# Side-chain changes in a minibinder against a DsrE family protein

The target is a DsrE family protein from Betaproteobacteria.

Target sequence: MFAAAGWFAHAWLFAVPELDPASAYVLANAPASIDSGHVLVHVSTGGQEALGRALDEVEDLLRAARREGRALEVEIVANRSGIDLLEARGAPVAKRIAALRARYANLSLVACGQTLRRLAAGGRKVDLLPGTRVAPSALDEVVDRLRSGWVYVRV

Starting binder sequence: DKTFEEQAKFFRQFPPARELSDADLLEFVRILKSSSDGEDFAKALAESGIPSFEKLPESLVKIAEEFL

This is the structural model for those sequences.
Amino acid sequence: MFAAAGWFAHAWLFAVPELDPASAYVLANAPASIDSGHVLVHVSTGGQEALGRALDEVEDLLRAARREGRALEVEIVANRSGIDLLEARGAPVAKRIAALRARYANLSLVACGQTLRRLAAGGRKVDLLPGTRVAPSALDEVVDRLRSGWVYVRV
Amino acid sequence: DKTFEEQAKFFRQFPPARELSDADLLEFVRILKSSSDGEDFAKALAESGIPSFEKLPESLVKIAEEFL
């Protein structure tokens, strides 16, 4: 469980209570647009509290852009246990995502195909939220978006 | 192939990956892509016989595990 909030002098995206350098390191090294108009949010950890925090970050990004009249596109890509974010029957998370997408047309959802195939091989078929795209893998999706100038954020 | 090269370029951005040759980094990504979980990944890295993998920084391995 995280014990501390991040410092705004180091940008919110680098605030990790357990100080996971790998996560912060990717954000620090990404060549980002000054306006940050395209953000890829990578969710690799499940559980209601972790998924709730991930959605808090996404909502904060969307609200700030709307408040400031800035163009923004947010895409969530989920893999590993983070795939539970995209489960249609995963209340209350599924209900929260539906509410966010009802308010924001600029939020898209991507599932890691590698994760889905692995779960299916183990006997679990994930019932994805409507409109969820399936990428070959989370890594493939991240690479594609970075090539297109998106900013990578891991939560 | 071309996709693995692009994935290796992504991982090259992390300073711990700068210790790997292009060929070793590409093999690192190939092993990652073929692994089921962190235990499989760690085992496959150890079994690869590639000397540079013997002292991989934990931080690089943890970054890569997020993409399993």
């Amino acid at each position: 469980m995280f014990a501390a909030a991040g410092w705004f002098a180091h940008a919110w995206l680098f605030a990790v209570p357990e100080l996971d350098p790998a996560s912060a390191y990717v954000l620090a090294n990404a060549p980002a647009s000054i306006d940050s108009g395209h953000v890829l949010v990578h969710v690799s950890t499940g559980g209601q509290e972790a998924l709730g925090r991930a959605l808090d970050e996404v909502e904060d990004l969307l609200r700030a852009a709307r408040r400031e009249g800035r163009a923004l596109e947010v895409e969530i890509v989920a893999n590993r246990s983070g795939i539970d974010l995209l489960e249609a029957r995963g209340a209350p998370v599924a209900k929260r995502i539906a509410a966010l997408r009802a308010r924001y047309a600029n939020l898209s959802l991507v599932a890691c195909g590698q994760t889905l195939r692995r779960l299916a091989a183990g006997g679990r078929k994930v019932d994805l939220l409507p409109g969820t795209r399936v990428a070959p893998s989370a890594l493939d999706e991240v690479v594609d978006r970075l090539r297109s100038g998106w900013v990578y954020v891991r939560v | 192939d071309k996709t693995f090269e692009e994935q290796a370029k992504f991982f090259r951005q992390f300073p711990p990956a700068r210790e790997l040759s292009d060929a070793d980094l590409l093999e690192f990504v190939r092993i990652l892509k073929s692994s089921s979980d962190g235990e499989d990944f760690a085992k496959a890295l150890a079994e690869s016989g590639i000397p540079s993998f013997e002292k991989l920084p934990e931080s690089l391995v943890k970054i890569a595990e997020e993409f399993l």

All structures and binding effects described here are inferred by computation, not observed in experiments.

(1) The binder carrying F14→W/S35→I is predicted to be on par with the starting design, which remains the baseline. Binder loop residue F14 lies against target Y25 and V26, whereas W14 only grazes target Y152. In another loop, I35 loses the backbone hydrogen bond that S35 makes to target R118. New contacts elsewhere, including binder K2 against target D140 and V143, may offset these losses.

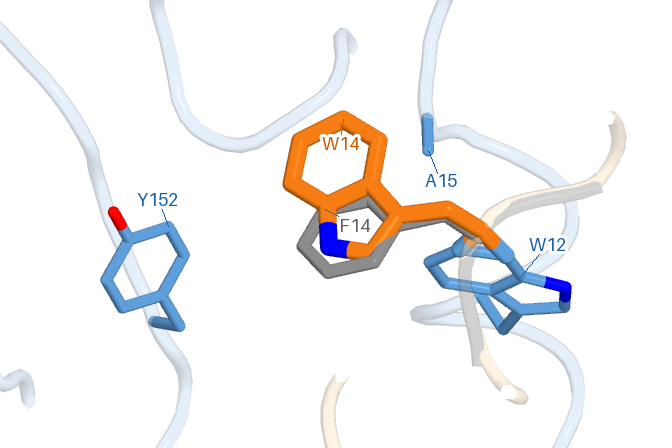
F14→W beside target W12, A15 and Y152, with the old binder laid onto the new pose, the old side chain in gray, the new in orange and target residues in blue. These views use one predicted model apiece and draw its polar contacts as dashes; the text goes by what most predictions agree on, which may be fewer bonds.

(2) What happens to predicted binding with Q7→Y/S36→G is that it goes up. In the binder's first helix, Y7 keeps the glutamine's contact with target L139 and its hydrogen bond to D140, and also reaches target V143. Tyrosine plausibly suits this spot by offering a ring to the aliphatic residues and a hydroxyl to the acid. Binder G36 preserves the backbone hydrogen bond to target R118. Neither change can be credited alone, and both enter the baseline.

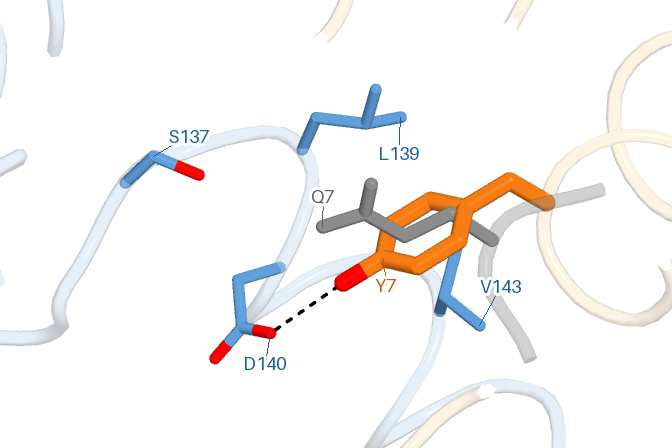
Q7→Y with target S137, L139, D140 and V143.

(3) The computed outcome of F67→K for engagement of the target is a large loss. F67, in the binder's last helix, nestles among target H42, A138, L139, V142 and Y152, and its backbone bonds to target N79. The lysine variant cannot be placed reliably on the target. A flexible, charged side chain is probably a poor substitute for an aromatic ring in this largely nonpolar pocket.

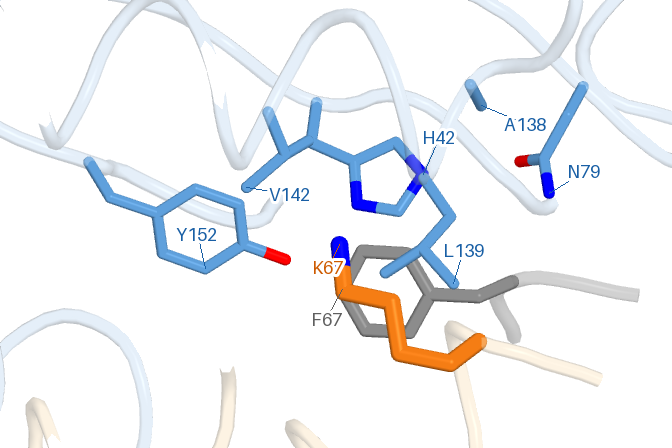
F67→K among target H42, N79, A138, L139, V142 and Y152.

(4) With I63→N/E65→D, the modelled affinity stays about where it was. Binder I63 has no consistent partner, while N63 hydrogen-bonds to target R154. Binder D65 retains the backbone bond to target R80 and adds a salt bridge to it. However, binder E66 loses its salt bridge to target R154, so the polar interactions may simply be redistributed. The baseline is kept.

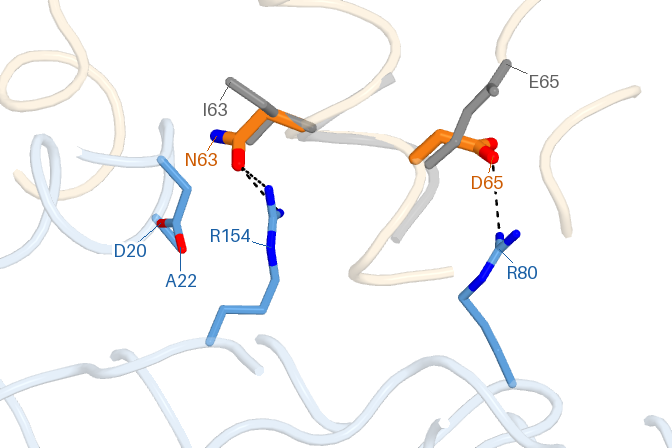
I63→N/E65→D with target D20, A22, R80 and R154.

(5) In predicted binding, the Q13→M/R18→K variant is improved. Binder position 13, in the first helix, moves from target V26 to target L146 as the binder resettles, and methionine is a reasonable nonpolar partner for leucine. Position 18, in the second helix, makes no lasting contact as either arginine or lysine. Hydrogen bonds from binder S35 to target Q114 and from binder E66 to target S44 disappear, so the contacts explain the gain only in part. Both changes are carried forward, their separate effects unknown.

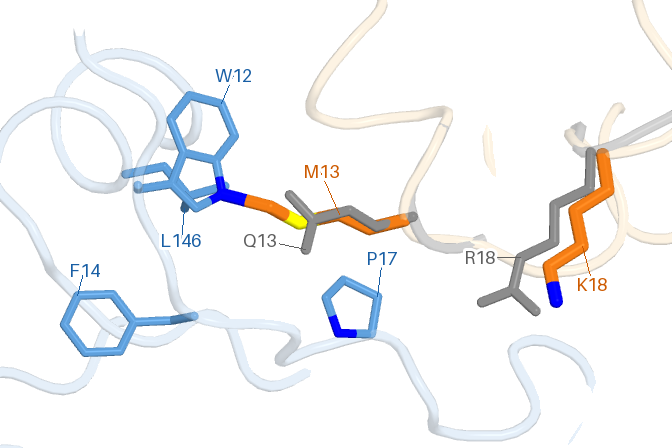
Q13→M/R18→K with target W12, F14, P17 and L146, the old binder laid onto the new pose.

(6) The Y7→M/R30→I change seems, by prediction, to hurt, and is not kept. Binder M7 still rests on target L139 and V143 but lacks the tyrosine's hydrogen bond to D140. The binder also moves, and its K2 loses a salt bridge to target D144. These polar losses may explain the decline. Binder position 30 stays clear of the target with either residue, although its change could affect the third helix.

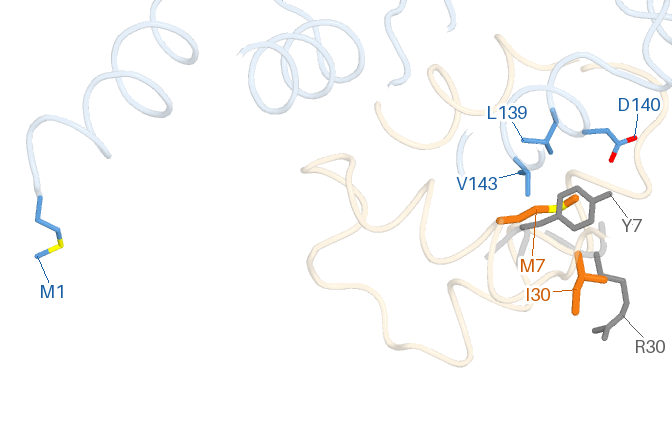
Y7→M/R30→I with target M1, L139, D140 and V143.

(7) The binder carrying D37→Q is predicted to bind far more loosely than the baseline. Binder loop residue D37 has no persistent target contact, yet the variant has no dependable bound arrangement. The contacts do not explain this. One possibility is that aspartate shapes the loop, in which the neighbouring G36 bonds to target R118.

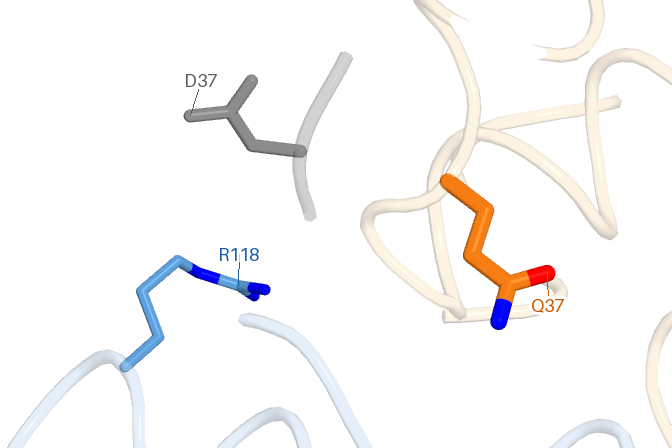
D37→Q near target R118, the variant laid onto the earlier design's pose.

(8) What happens to modelled binding with I63→W is that it goes down. Binder I63 only brushes target P21, whereas W63 lies against target A22 and R154 and forms a backbone hydrogen bond to the latter. The binder shifts: its E66 trades a salt bridge with target R154 for one with R80, and its F67 loses touch with target A138. The bulky indole may gain its contacts at its neighbours' expense, and I63 is retained.

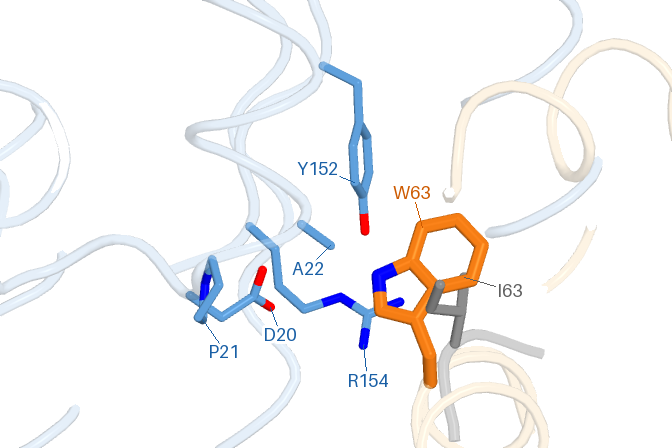
I63→W with target D20, P21, A22, Y152 and R154.

(9) The predicted outcome of K2→N for target engagement is essentially no change. Binder K2 lies along target D140, V143, D144 and R147, forming a salt bridge with D144 but sitting close to the positive charge of R147. N2 keeps the V143 contact and hydrogen-bonds to both D144 and R147. Removing an attraction and a repulsion together may roughly balance out. The baseline keeps K2.

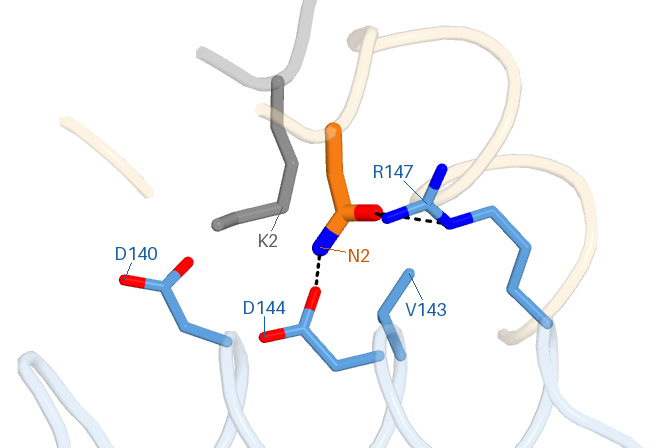
K2→N with target D140, V143, D144 and R147.

(10) With Y7→W/L68→Y, the computed affinity falls sharply. Binder W7 keeps the contact with target L139 and the hydrogen bond to D140, but no longer reaches V143. The binder's terminal residue bonds to target R118 through its backbone as either leucine or tyrosine. The binder sits differently, and its K33 loses a salt bridge to target D140. Either larger side chain could be disturbing the fit, and neither is adopted.

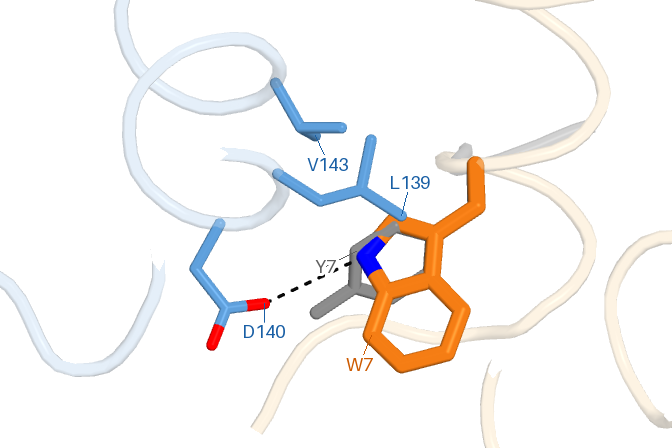
Y7→W with target L139, D140 and V143.

(11) In modelled binding, the E6→P variant is improved, and it becomes the baseline. Binder P6 still lies against target R147, though without the glutamate's salt bridge. As the binder repositions, its F10 gains contact with target V143, while its K2 leaves target D140, V143 and D144. Proline restricts the backbone and may reshape the early part of the first helix so that F10 seats better, apparently outweighing the lost charge pair.

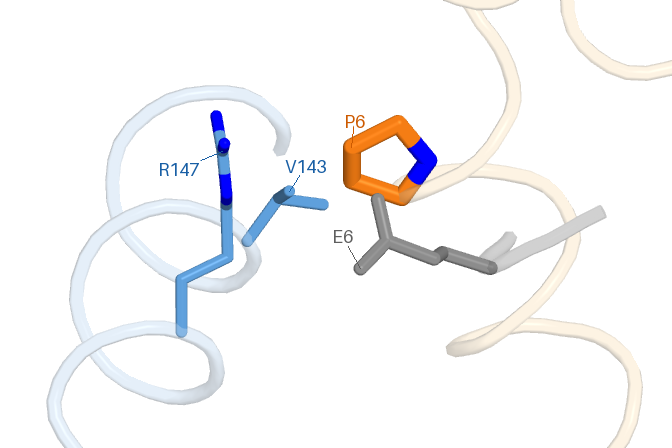
E6→P with target V143 and R147.

(12) The Y7→S/F67→H change seems to hurt predicted binding severely, and is dropped. In the baseline, binder Y7 covers target L139 and V143 and bonds to D140, while binder F67 meets target H42, L139, V142 and Y152. No trustworthy placement emerges for the variant. Serine is much smaller and histidine more polar than the residues they replace, so either or both could weaken the nonpolar cluster around target L139.

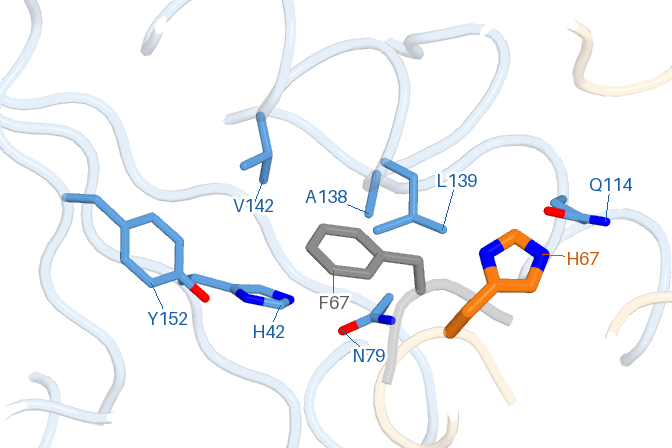
F67→H among target H42, N79, Q114, A138, L139, V142 and Y152.

(13) The binder carrying D37→L is expected to bind much more weakly than the baseline. Binder D37 now makes glancing contact with target R118, hardly enough to explain why the leucine variant lacks a reliable binding mode. Since polar glutamine and nonpolar leucine both fare badly, the loop may depend on the aspartate's charge or its short, polar shape.

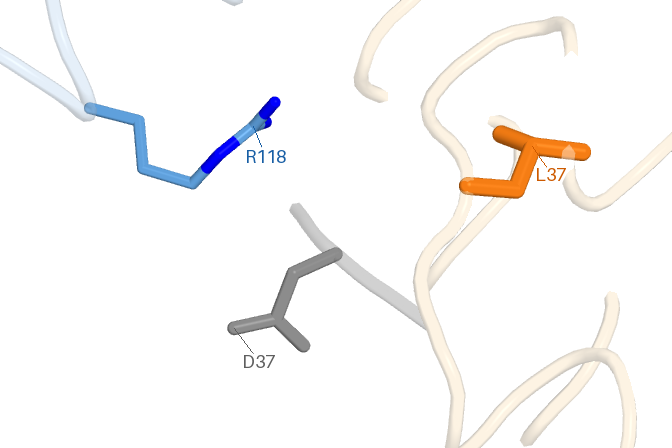
D37→L near target R118, the variant laid onto the earlier design's pose.

(14) What happens to computed binding with D37→S is that it holds roughly steady. Binder S37 gives up the faint contact with target R118. With a shift in position, binder G36 loses its backbone bond to target Q114, and binder E66 gains a hydrogen bond to target S44. Negative charge thus appears dispensable at position 37. Serine and aspartate are both short and often hydrogen-bond to nearby backbone, a role that glutamine and leucine would fill poorly. D37 stays in the baseline.

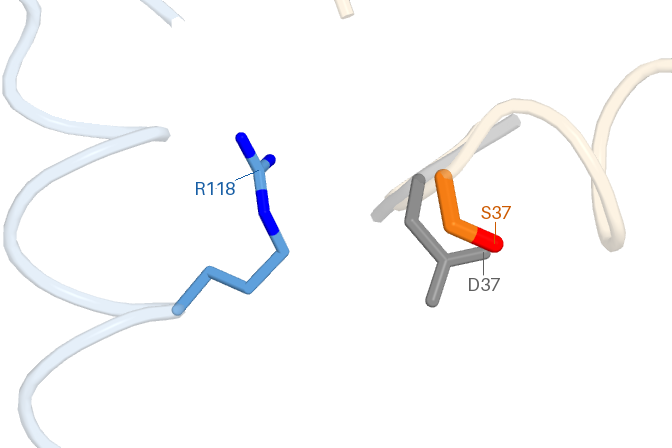
D37→S near target R118.

(15) The modelled outcome of Y7→L/E66→L for engagement of the target is a heavy loss, so the baseline stands. Binder L7 touches target L139 and V143 but has no hydrogen bond to D140. Binder L66 keeps the backbone bond to target N79 and the contact with R154, but cannot form the salt bridge. The binder also moves, drawing its F10 off target L139 and V143. Nonpolar contact alone seems insufficient at one or both of the changed positions.

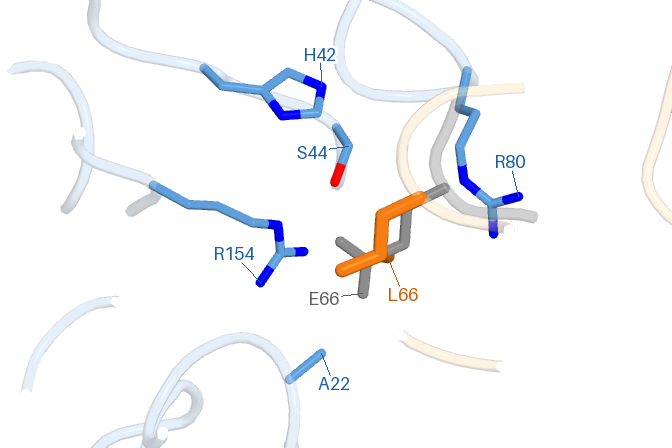
E66→L with target A22, H42, S44, R80 and R154.

(16) With F10→W, the predicted affinity falls steeply. F10, in the binder's first helix, spans target L139, V142, V143, L146 and Y152, and W10 loses L139 and V143 from this set. Gains elsewhere, including binder F14 against target A22 and binder P15 against target Y25, do not compensate. The larger ring probably matches this nonpolar surface less well, and F10 is retained.

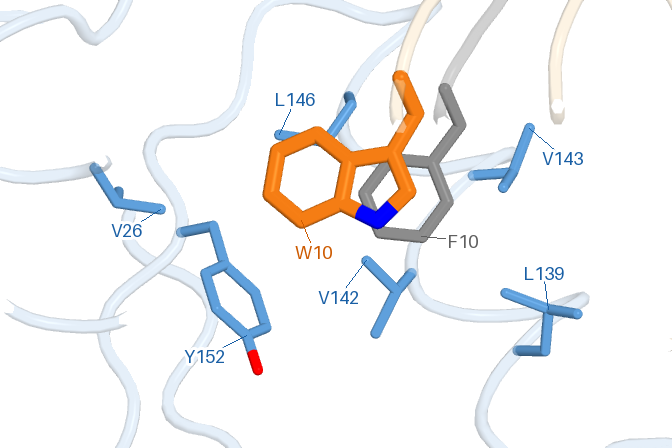
F10→W with target V26, L139, V142, V143, L146 and Y152.

(17) In computed binding, the D37→R/L68→N variant is greatly impaired, and it is set aside. In the baseline, binder D37 skims target R118 and binder L68 bonds to it through the backbone. The variant's placement is too uncertain to assign contacts. Arginine departs from the short, polar character inferred for position 37 and could repel target R118, but a contribution from N68 cannot be excluded.

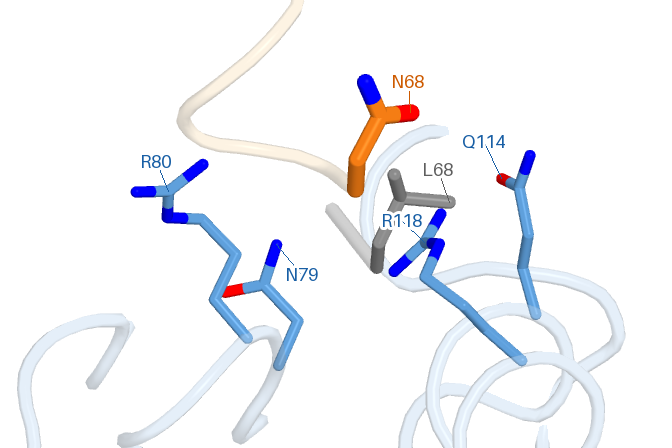
L68→N with target N79, R80, Q114 and R118.

(18) The F10→V/L68→W change seems to hurt modelled binding, and is not adopted. Binder V10 reaches only target V143 and L146, giving up L139, V142 and Y152, and binder F67 also loses target Y152. Binder W68 keeps the backbone bond to target R118 and adds one to T115. Valine is plausibly too small to cover the surface under F10, although the tryptophan may share responsibility.

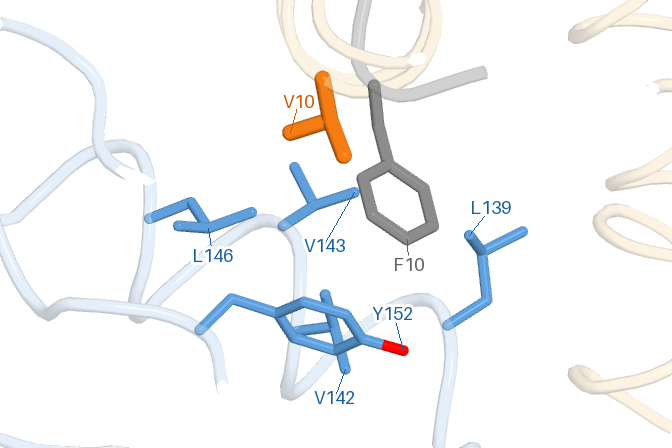
F10→V with target L139, V142, V143, L146 and Y152.

The best design overall is that of trial 11, which carries E6→P/Q7→Y/Q13→M/R18→K/S36→G. It is predicted to bind far better than the starting design, and its interface is modelled with confidence.

Final binder sequence: DKTFEPYAKFFRMFPPAKELSDADLLEFVRILKSSGDGEDFAKALAESGIPSFEKLPESLVKIAEEFL

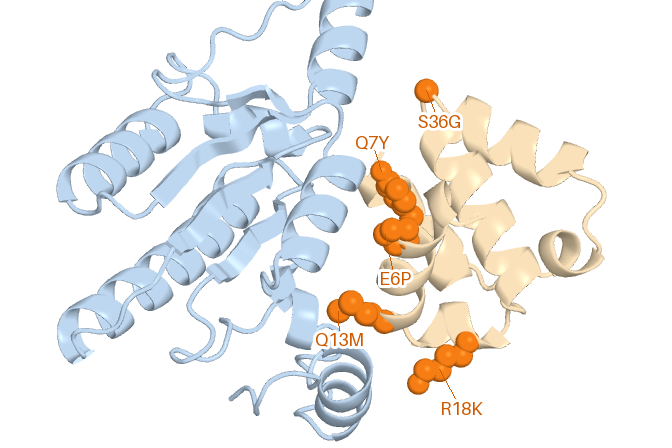
The whole final complex, with the target in pale blue, the binder in pale orange and side chains that differ from the start as orange spheres.

The predictions favor a binder that gathers aromatic side chains on the nonpolar surface formed by target L139, V142, V143, L146 and Y152. Phenylalanine is preferred at binder positions 10 and 67. At position 7, tyrosine combines nonpolar contact with a hydrogen bond to target D140, though this position is only ever varied alongside another. Polar contacts surround this core: binder E66 pairs with target R154, binder K33 with target D140, and the backbone at binder positions 35, 36, 65, 66 and 68 bonds to target N79, R80, Q114 or R118.

The predictions also favor proline at binder position 6, M13 and K18 taken together, and a short polar residue, aspartate or serine, at 37. They disfavor tryptophan at 10 or 63, lysine at 67, and glutamine or leucine at 37. Less directly, paired changes argue against shrinking binder F10 or removing the polar groups of binder Y7 and E66.